# Design review: a minibinder for a BrnT family toxin

The target is a BrnT family toxin from a Vulcanimicrobiota bacterium.

Target sequence: MDEDDYRDDGYEWSEAKSADRMARSGFDFHAARRVLESDRYVERWDERHSGLDEERVVATGMLGPAYISVVYTPRGSRKRIISAFEADDDDIADFMVTYALE

Starting binder: LEEILAQMSPEARALARRAEFREEIERMFRREPDGRLVPDPAKRREFKEAYKRILREEREAAAQ

In silico complex, binder last:
């Protein structure tokens, strides 16, 4: 439990990881949470990291003109954002097929 | 094609309007007996692969 964690009623994350993402990609986890706050994203299980005592979900949606994936784990009433990054084409295509006619 | 585009989300419609995608998108829908267009669930993977190709081509064009 890091003292630098961000936490509010709906979300938590490592501020160090958030700053690292900003430096590498130009958006931080405050921006990434907007995808989760929208009602337009697709989710999948992160099969590689789920299964022990932590379930990780990859949510893919739009952030402005970009497509990003946000990895989170449920923490009661909150979501802990583990990572966020530019979405790969497979996840972007899933988003497009899912929201093509909805 | 315009009927399909009218039912699509704005972001999906923007991609579907590219000329190289138009022929593919029409065959990914089917017409129900009542005349309504619906996505063909048997074509979901093909639909997904078409979008992936368009995304790749868009990225390569932007790199020039």

Every structure and every effect on binding described here is computed, not measured.

## 1. Leu15Arg

The starting binder is the first parent, the design against which a variant is judged. Its Leu15, in the second helix, rests against the target's Met96.

Arginine here is predicted to be harmful, and the parent stays. The variant cannot be placed reliably on the target, so its contacts are unknown. Trading a hydrophobic neighbor of methionine for a charged one may weaken the packing in this background.

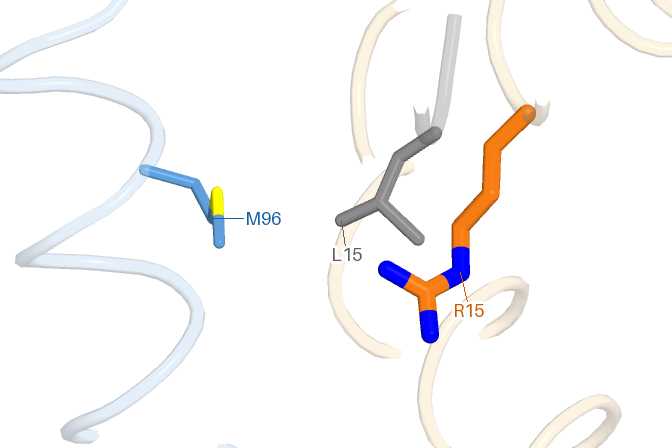
Leu15Arg is overlaid on the parent's pose near target Met96, with the old side chain in gray, the new one in orange and target residues in blue. Each close-up shows one of several predicted models, with close polar atoms joined by dashes; a bond that most other predictions lack is treated as absent in the text.

## 2. Ala12Leu/Leu15Arg/Tyr51Leu

In the binder's second helix, Ala12 touches target Ala100 and Leu15 touches Met96. Tyr51, in its fourth helix, lies across the target's Ala93, Met96 and Val97.

Computed binding goes up sharply, and this variant becomes the parent. Leu12 still meets Ala100, Leu51 keeps Ala93 and Met96 but gives up Val97, and Arg15 only grazes Tyr67 and Met96. Binder Pro10 and Arg13 now reach target Glu102, the latter through a salt bridge, and Phe29 reaches Ala100. Binder Lys48 loses its packing with Asp90 and its salt bridge to Asp94.

A larger side chain at 12 and a smaller one at 51 may fit this nonpolar surface more closely. Since Leu15Arg alone was unfavorable, the gain probably involves one or both leucines, but neither is tested separately.

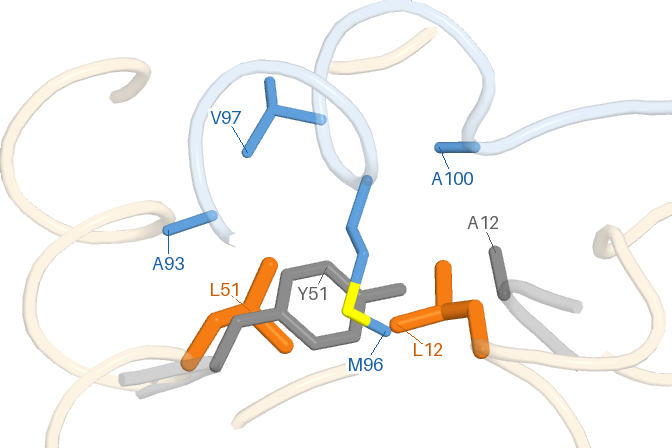
Tyr51Leu and Ala12Leu are shown with target Ala93, Met96, Val97 and Ala100.

## 3. Glu11Asp/Leu12Phe/Arg59Phe

Binder Glu11 leans on target Met62, and Leu12 on Ala100. Arg59, late in the fourth helix, forms a salt bridge with the target's Asp89.

The combination is predicted to be very harmful and is dropped. No dependable bound structure emerges. A shorter reach at 11, a bulky ring at 12 and the lost charge at 59 could each contribute.

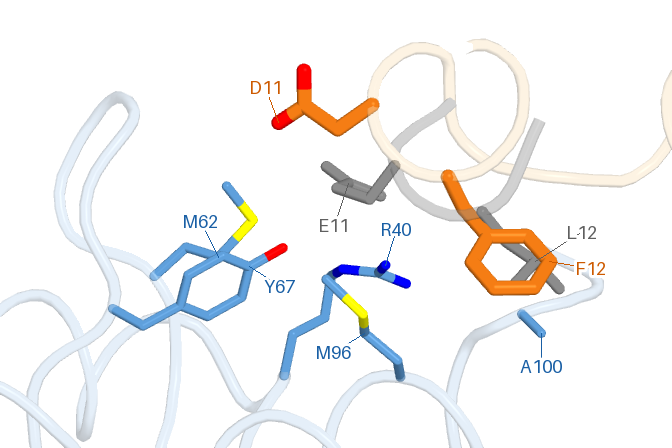
Glu11Asp and Leu12Phe appear with target Arg40, Met62, Tyr67, Met96 and Ala100.

## 4. Leu12Phe/Phe47Asn/Arg59Lys

The parent's Leu12 touches target Ala100, its Phe47 in the fourth helix covers Val97, and its Arg59 pairs with Asp89.

Computed binding falls steeply, so the parent is kept. The binder's placement is again uncertain. Lysine preserves the charge at 59, whereas asparagine takes a hydrophobic partner away from Val97. Leu12Phe is shared with the previous variant, which makes it a suspect without isolating it.

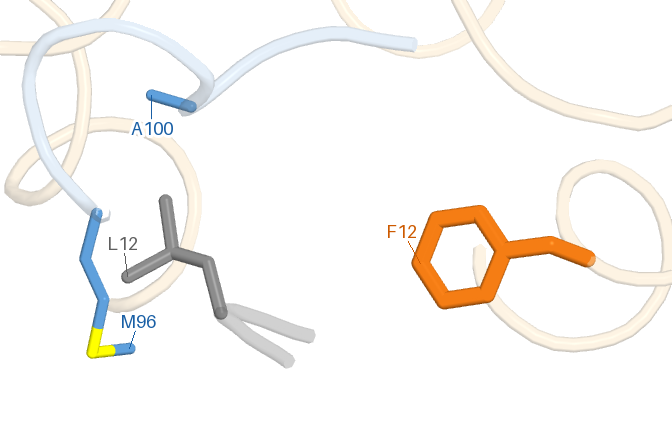
Leu12Phe is superimposed on the parent's pose beside target Met96 and Ala100.

## 5. Ser9Leu/Arg13Lys/Lys48Asn

Ser9, in the loop before the binder's second helix, makes a backbone-to-backbone hydrogen bond with target Ala100. Binder Arg13 pairs with Glu102, and Lys48 pairs with Asp90 while lying along Ala93 and Asp94.

These edits are predicted to do great harm and are not carried forward. The modelled complex is too uncertain to read. Asparagine cannot supply the charge of Lys48, and a serine just before a helix often caps it, which leucine cannot do. Either loss might matter, as might the shorter side chain at 13.

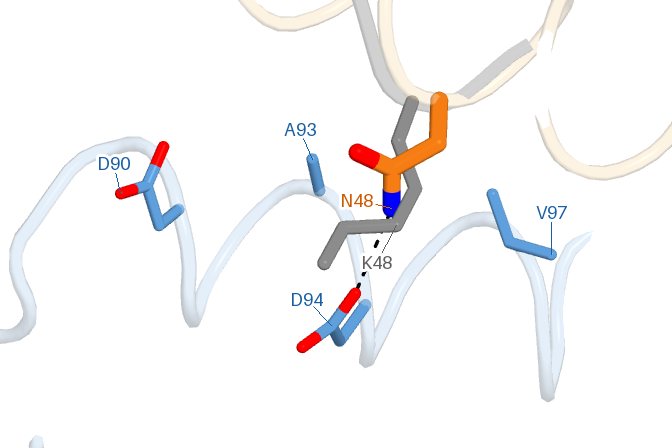
Lys48Asn is shown among target Asp90, Ala93, Asp94 and Val97.

## 6. Ala19Pro

Ala19 lies in a binder loop after the second helix and has no consistent contact with the target.

With proline, computed binding goes down, and the parent stands. Pro19 also stays clear of the target. Binder Leu51 loses Ala93 and Lys52 loses its packing with Asp89, although Lys48 recovers its packing with Asp90 and its salt bridge to Asp94. Proline restricts the backbone, so it may alter how the helices sit together.

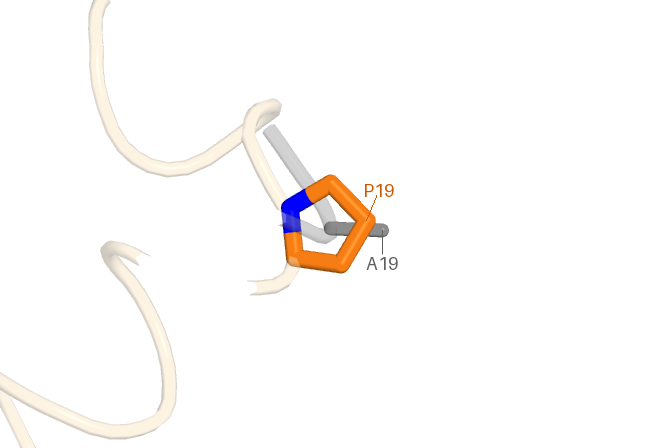
Ala19Pro is shown with no target residue close enough to draw.

## 7. Met28Leu

Met28 belongs to the binder's third helix and makes no lasting contact with the target.

This conservative edit is predicted to be harmful, so methionine stays. Leu28 does not engage the target either, but its neighbor Phe29 loses target Ala100, and Leu51 loses Ala93. Lys48 makes the same gains as in the previous variant, again without a net benefit. The branched side chain may disturb the binder's internal packing.

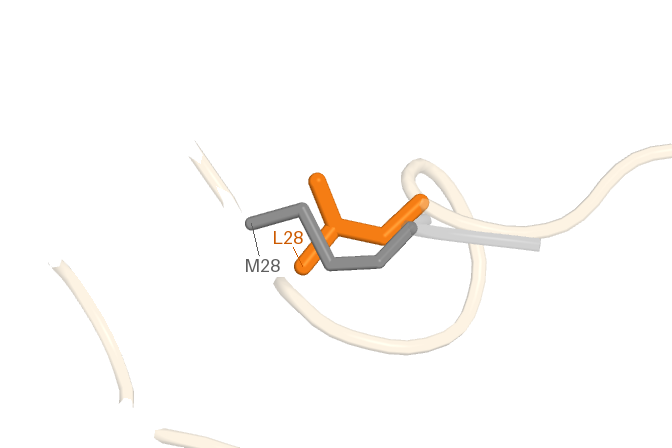
Met28Leu is shown with no target residue in range.

## 8. Ala50Val

Ala50 sits in the binder's fourth helix, next to Leu51, without any steady contact of its own with the target.

Valine is predicted to be helpful, and the variant becomes the new parent. Val50 makes no steady target contact, and the only change at the interface is that binder Phe29 loses Ala100. The contacts do not explain the gain, though better packing within the binder is one possibility.

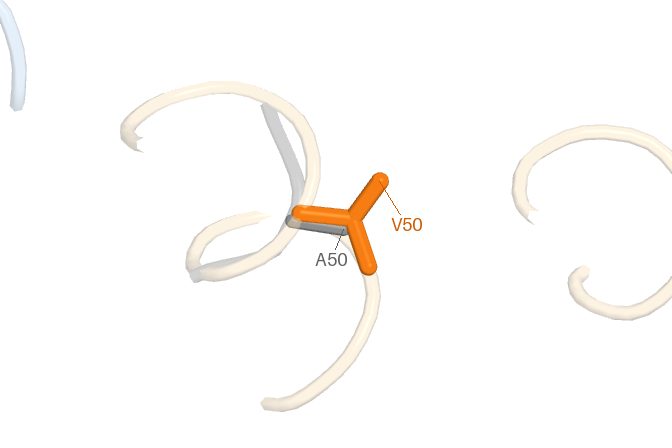
Ala50Val is shown with no target residue near enough to appear.

## 9. Gln7His/Lys48His/Lys52Asn

Gln7, in the binder's first helix, shares a backbone hydrogen bond with target Glu102. Binder Lys48 and Lys52 both form salt bridges with Asp90 and touch Ala93, with Lys48 also against Asp94 and Lys52 against Asp89.

Computed binding drops heavily, and the edits are discarded. The prediction settles on no trustworthy arrangement. Replacing both lysines with shorter, largely neutral residues beside an acidic stretch is a plausible cause, but an effect of His7 cannot be excluded.

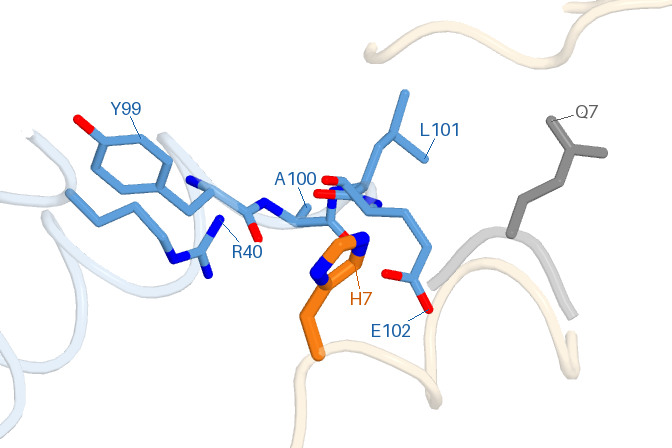
Gln7His is laid over the parent's pose with target Arg40, Tyr99, Ala100, Leu101 and Glu102.

## 10. Leu12Phe

This variant changes only binder Leu12, which sits against Ala100 in the target's C-terminal tail.

Phenylalanine is predicted to be very harmful, and leucine is retained. The ring meets Met96 instead of Ala100. Around it, the binder loses the Ser9 backbone bond to Ala100, the Glu11 contact with Met62 and the Arg13 salt bridge to Glu102.

The site seems to accept alanine or leucine, while an aromatic ring may pry the second helix away from the tail. This edit could account for much of the loss in variants 3 and 4, so those say little about their other edits.

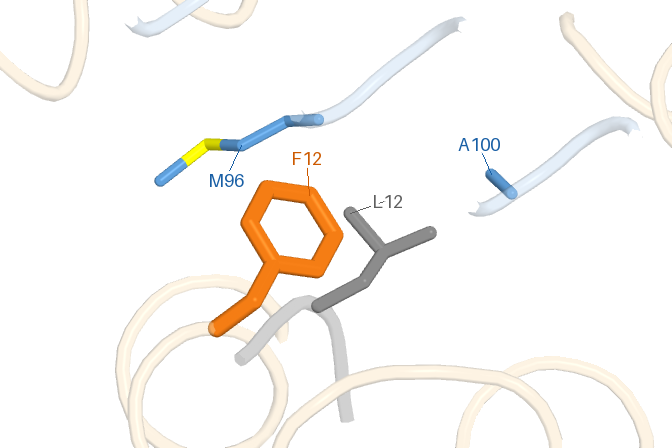
Leu12Phe is shown next to target Met96 and Ala100.

## 11. Arg59Asn

Binder Arg59 forms a salt bridge with Asp89, at the start of the target's last helix.

Computed binding goes down, so Arg59 remains. Asn59 only brushes Asp89, while binder Phe29 regains Ala100. Asparagine is short and neutral, and probably has neither the reach nor the charge to replace the ion pair.

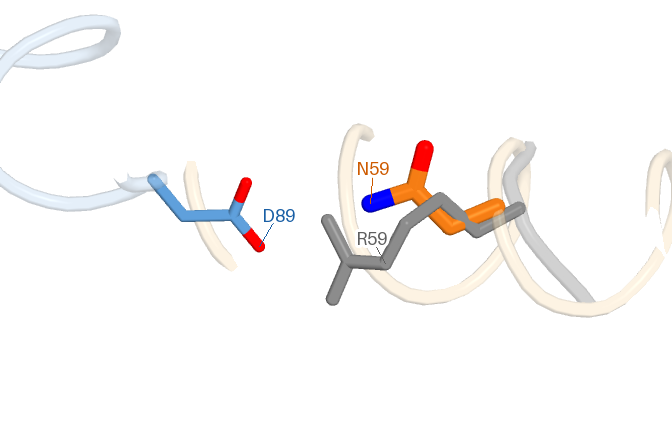
Arg59Asn is shown opposite target Asp89.

## 12. Leu55His

Leu55, in the binder's fourth helix, nestles against the target's Asp89 and Ile92.

The prediction for histidine is a large loss of binding, and the parent is unchanged. His55 touches Asp89 and hydrogen-bonds to it, but no longer contacts Ile92. Elsewhere, binder Leu12 gains Met96, Phe29 gains Ala100 and Lys48 gains Val97. Hydrophobic contact with Ile92 appears to be worth more than these additions, perhaps because an exposed hydrogen bond must compete with water.

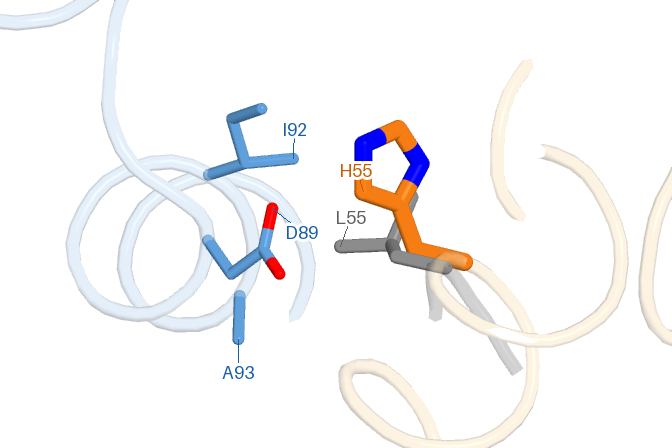
Leu55His appears with target Asp89, Ile92 and Ala93.

## 13. Leu12Val/Leu51Gln/Leu55Ala

The binder's Leu12 touches target Ala100, Leu51 touches Ala93 and Met96, and Leu55 touches Asp89 and Ile92.

Together the edits are predicted to be severely harmful, and all the leucines stay. The variant has no well-defined position on the target. Each edit makes a hydrophobic side chain smaller or more polar, which probably thins the nonpolar center of the interface, though their shares cannot be separated.

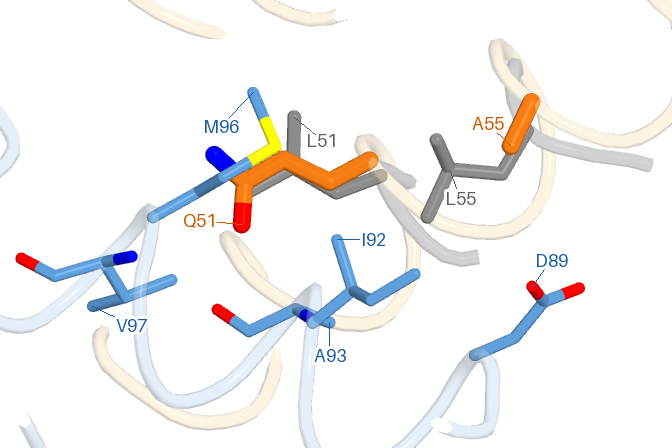
Leu51Gln and Leu55Ala are overlaid on the parent's pose with target Asp89, Ile92, Ala93, Met96 and Val97.

## 14. Phe29Met

Phe29, in the binder's first strand, lies against Leu101 in the target's tail.

Methionine sends computed binding far down and is not adopted. Met29 has no steady target contact, and the binder shifts position. Its Ile4 and Pro39 now touch Ala100 and its Gln7 touches Tyr99, but the backbone bonds from Gln7 to Glu102 and from Ser9 to Ala100 disappear, as does the Glu11 contact with Met62. The rigid ring may hold Leu101 in place, and with it the tail, in a way a flexible chain does not.

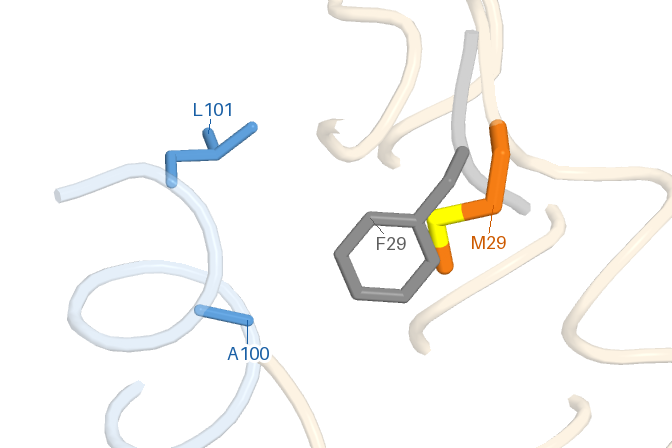
Phe29Met is shown beside target Ala100 and Leu101.

## 15. Lys48Leu

Binder Lys48 pairs with target Asp90 and runs alongside Ala93 and Asp94.

Leucine is predicted to be highly harmful, leaving the parent in place. Leu48 keeps Ala93 and Asp94 and adds Val97, but the salt bridge is gone. Binder Arg44 loses its hydrogen bond to Thr98 and Lys52 loses Ala93, while Phe29 gains Ala100. Extra nonpolar contact seems a poor exchange for a positive charge between aspartates.

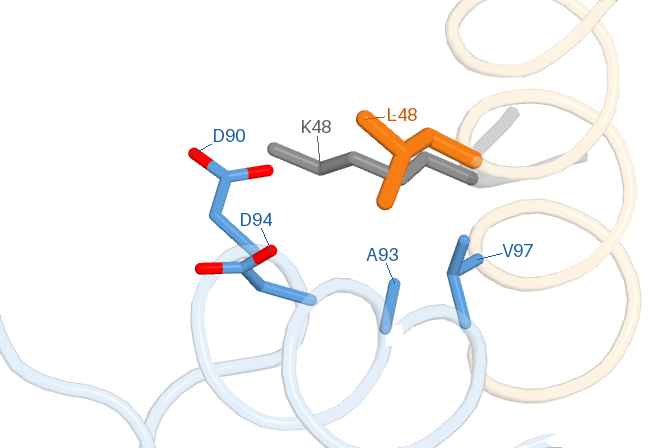
Lys48Leu is shown with target Asp90, Ala93, Asp94 and Val97.

## 16. Lys48Tyr

The same binder lysine, with its salt bridge to target Asp90 and its contacts with Ala93 and Asp94, now becomes tyrosine.

Computed binding declines steeply, and Lys48 is kept. Tyr48 hydrogen-bonds to Asp90, including its backbone, and lies against Asp90, Ala93 and Asp94. Binder Phe29 and Phe47 gain Ala100, while Lys52 loses its packing with Asp89.

The contacts look plentiful, yet they do not appear to replace the charge. Every variant without Lys48 fares much worse, although only leucine and tyrosine isolate the position.

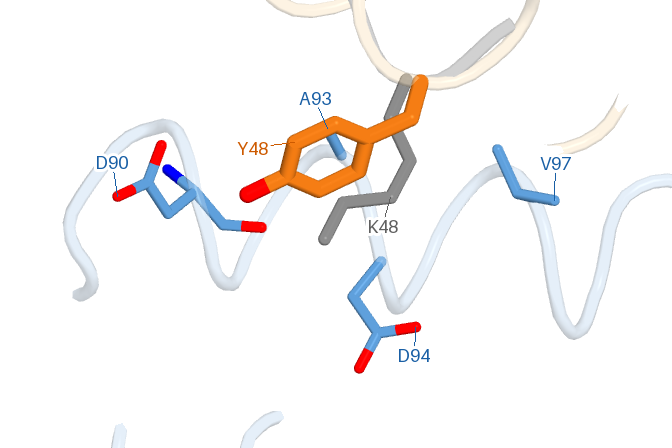
Lys48Tyr sits among target Asp90, Ala93, Asp94 and Val97.

## 17. Phe29Val

Binder Phe29, the partner of target Leu101, is here replaced by a small, branched side chain.

The edit is predicted to be harmful, though less so than methionine, and is left behind. Val29 still touches Leu101. Binder Glu11 gains a salt bridge with Arg40, Pro39 gains Val97 and Phe47 gains Ala100, but Arg13 loses its salt bridge to Glu102. Valine suits a strand and preserves the contact, which may limit the damage, but it offers less surface than the ring.

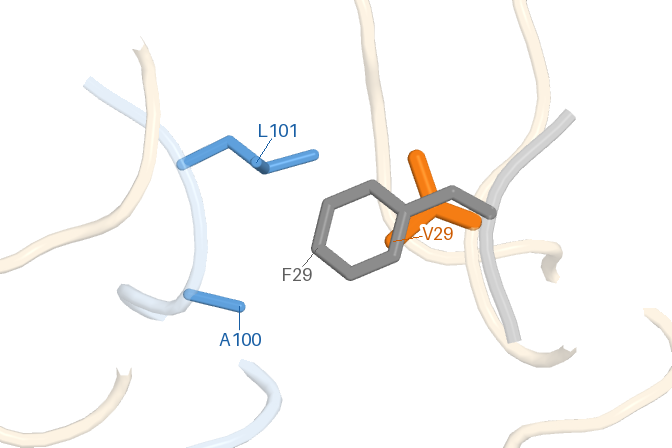
Phe29Val is shown next to target Ala100 and Leu101.

## 18. Ala6Ser

Ala6, in the binder's first helix, makes only glancing contact with target Glu102.

Serine is predicted to be harmless but brings no clear gain, so the parent stays. Ser6 skims Glu102 just as alanine does. This peripheral position seems indifferent to the added hydroxyl.

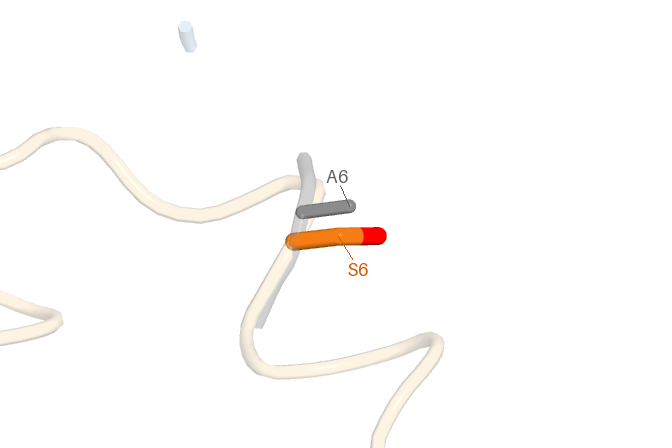
Ala6Ser is shown with no target residue close enough to include.

## The final design

The best design overall is variant 8, which carries Ala12Leu/Leu15Arg/Ala50Val/Tyr51Leu. Its computed binding is far better than that of the starting binder, and its interface is predicted with confidence.

Final sequence: LEEILAQMSPELRARARRAEFREEIERMFRREPDGRLVPDPAKRREFKEVLKRILREEREAAAQ

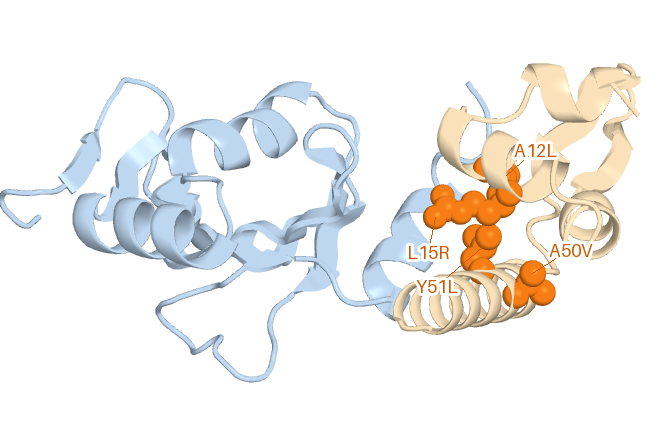
The whole final complex shows the target in pale blue and the binder in pale orange, with side chains that differ from the start as orange spheres.

## What this target wants from a binder

The predictions favor positive charge along the acidic part of the target's last helix. Binder Lys48 and Lys52 pair with Asp90, Arg59 with Asp89, and Arg44 with Asp94 while also hydrogen-bonding to Thr98. Single edits support the need for charge at 48 and 59, whereas the case for 44 and 52 rests mainly on modelled contacts.

Alongside these charges, they favor hydrophobic side chains: binder Leu55 against target Ile92, Leu51 against Ala93 and Met96, and Phe47 against Val97. Of these positions, only 55 is tested alone.

At the target's tail, the favored arrangement has binder Leu12 on Ala100, and Phe29 with Val38 and Pro39 around Leu101. Backbone bonds from Gln7 and Ser9 and the Arg13 salt bridge to Glu102 complete the grip. Arg15 is retained next to target Met96, but it has no demonstrated benefit of its own.

The predictions argue against phenylalanine at binder position 12, histidine at 55, methionine or valine at 29, and neutral residues at 48 or 59, even when these bring new contacts. Positions away from the target also deserve care, since computed binding rises with Val50 and falls with Pro19 or Leu28.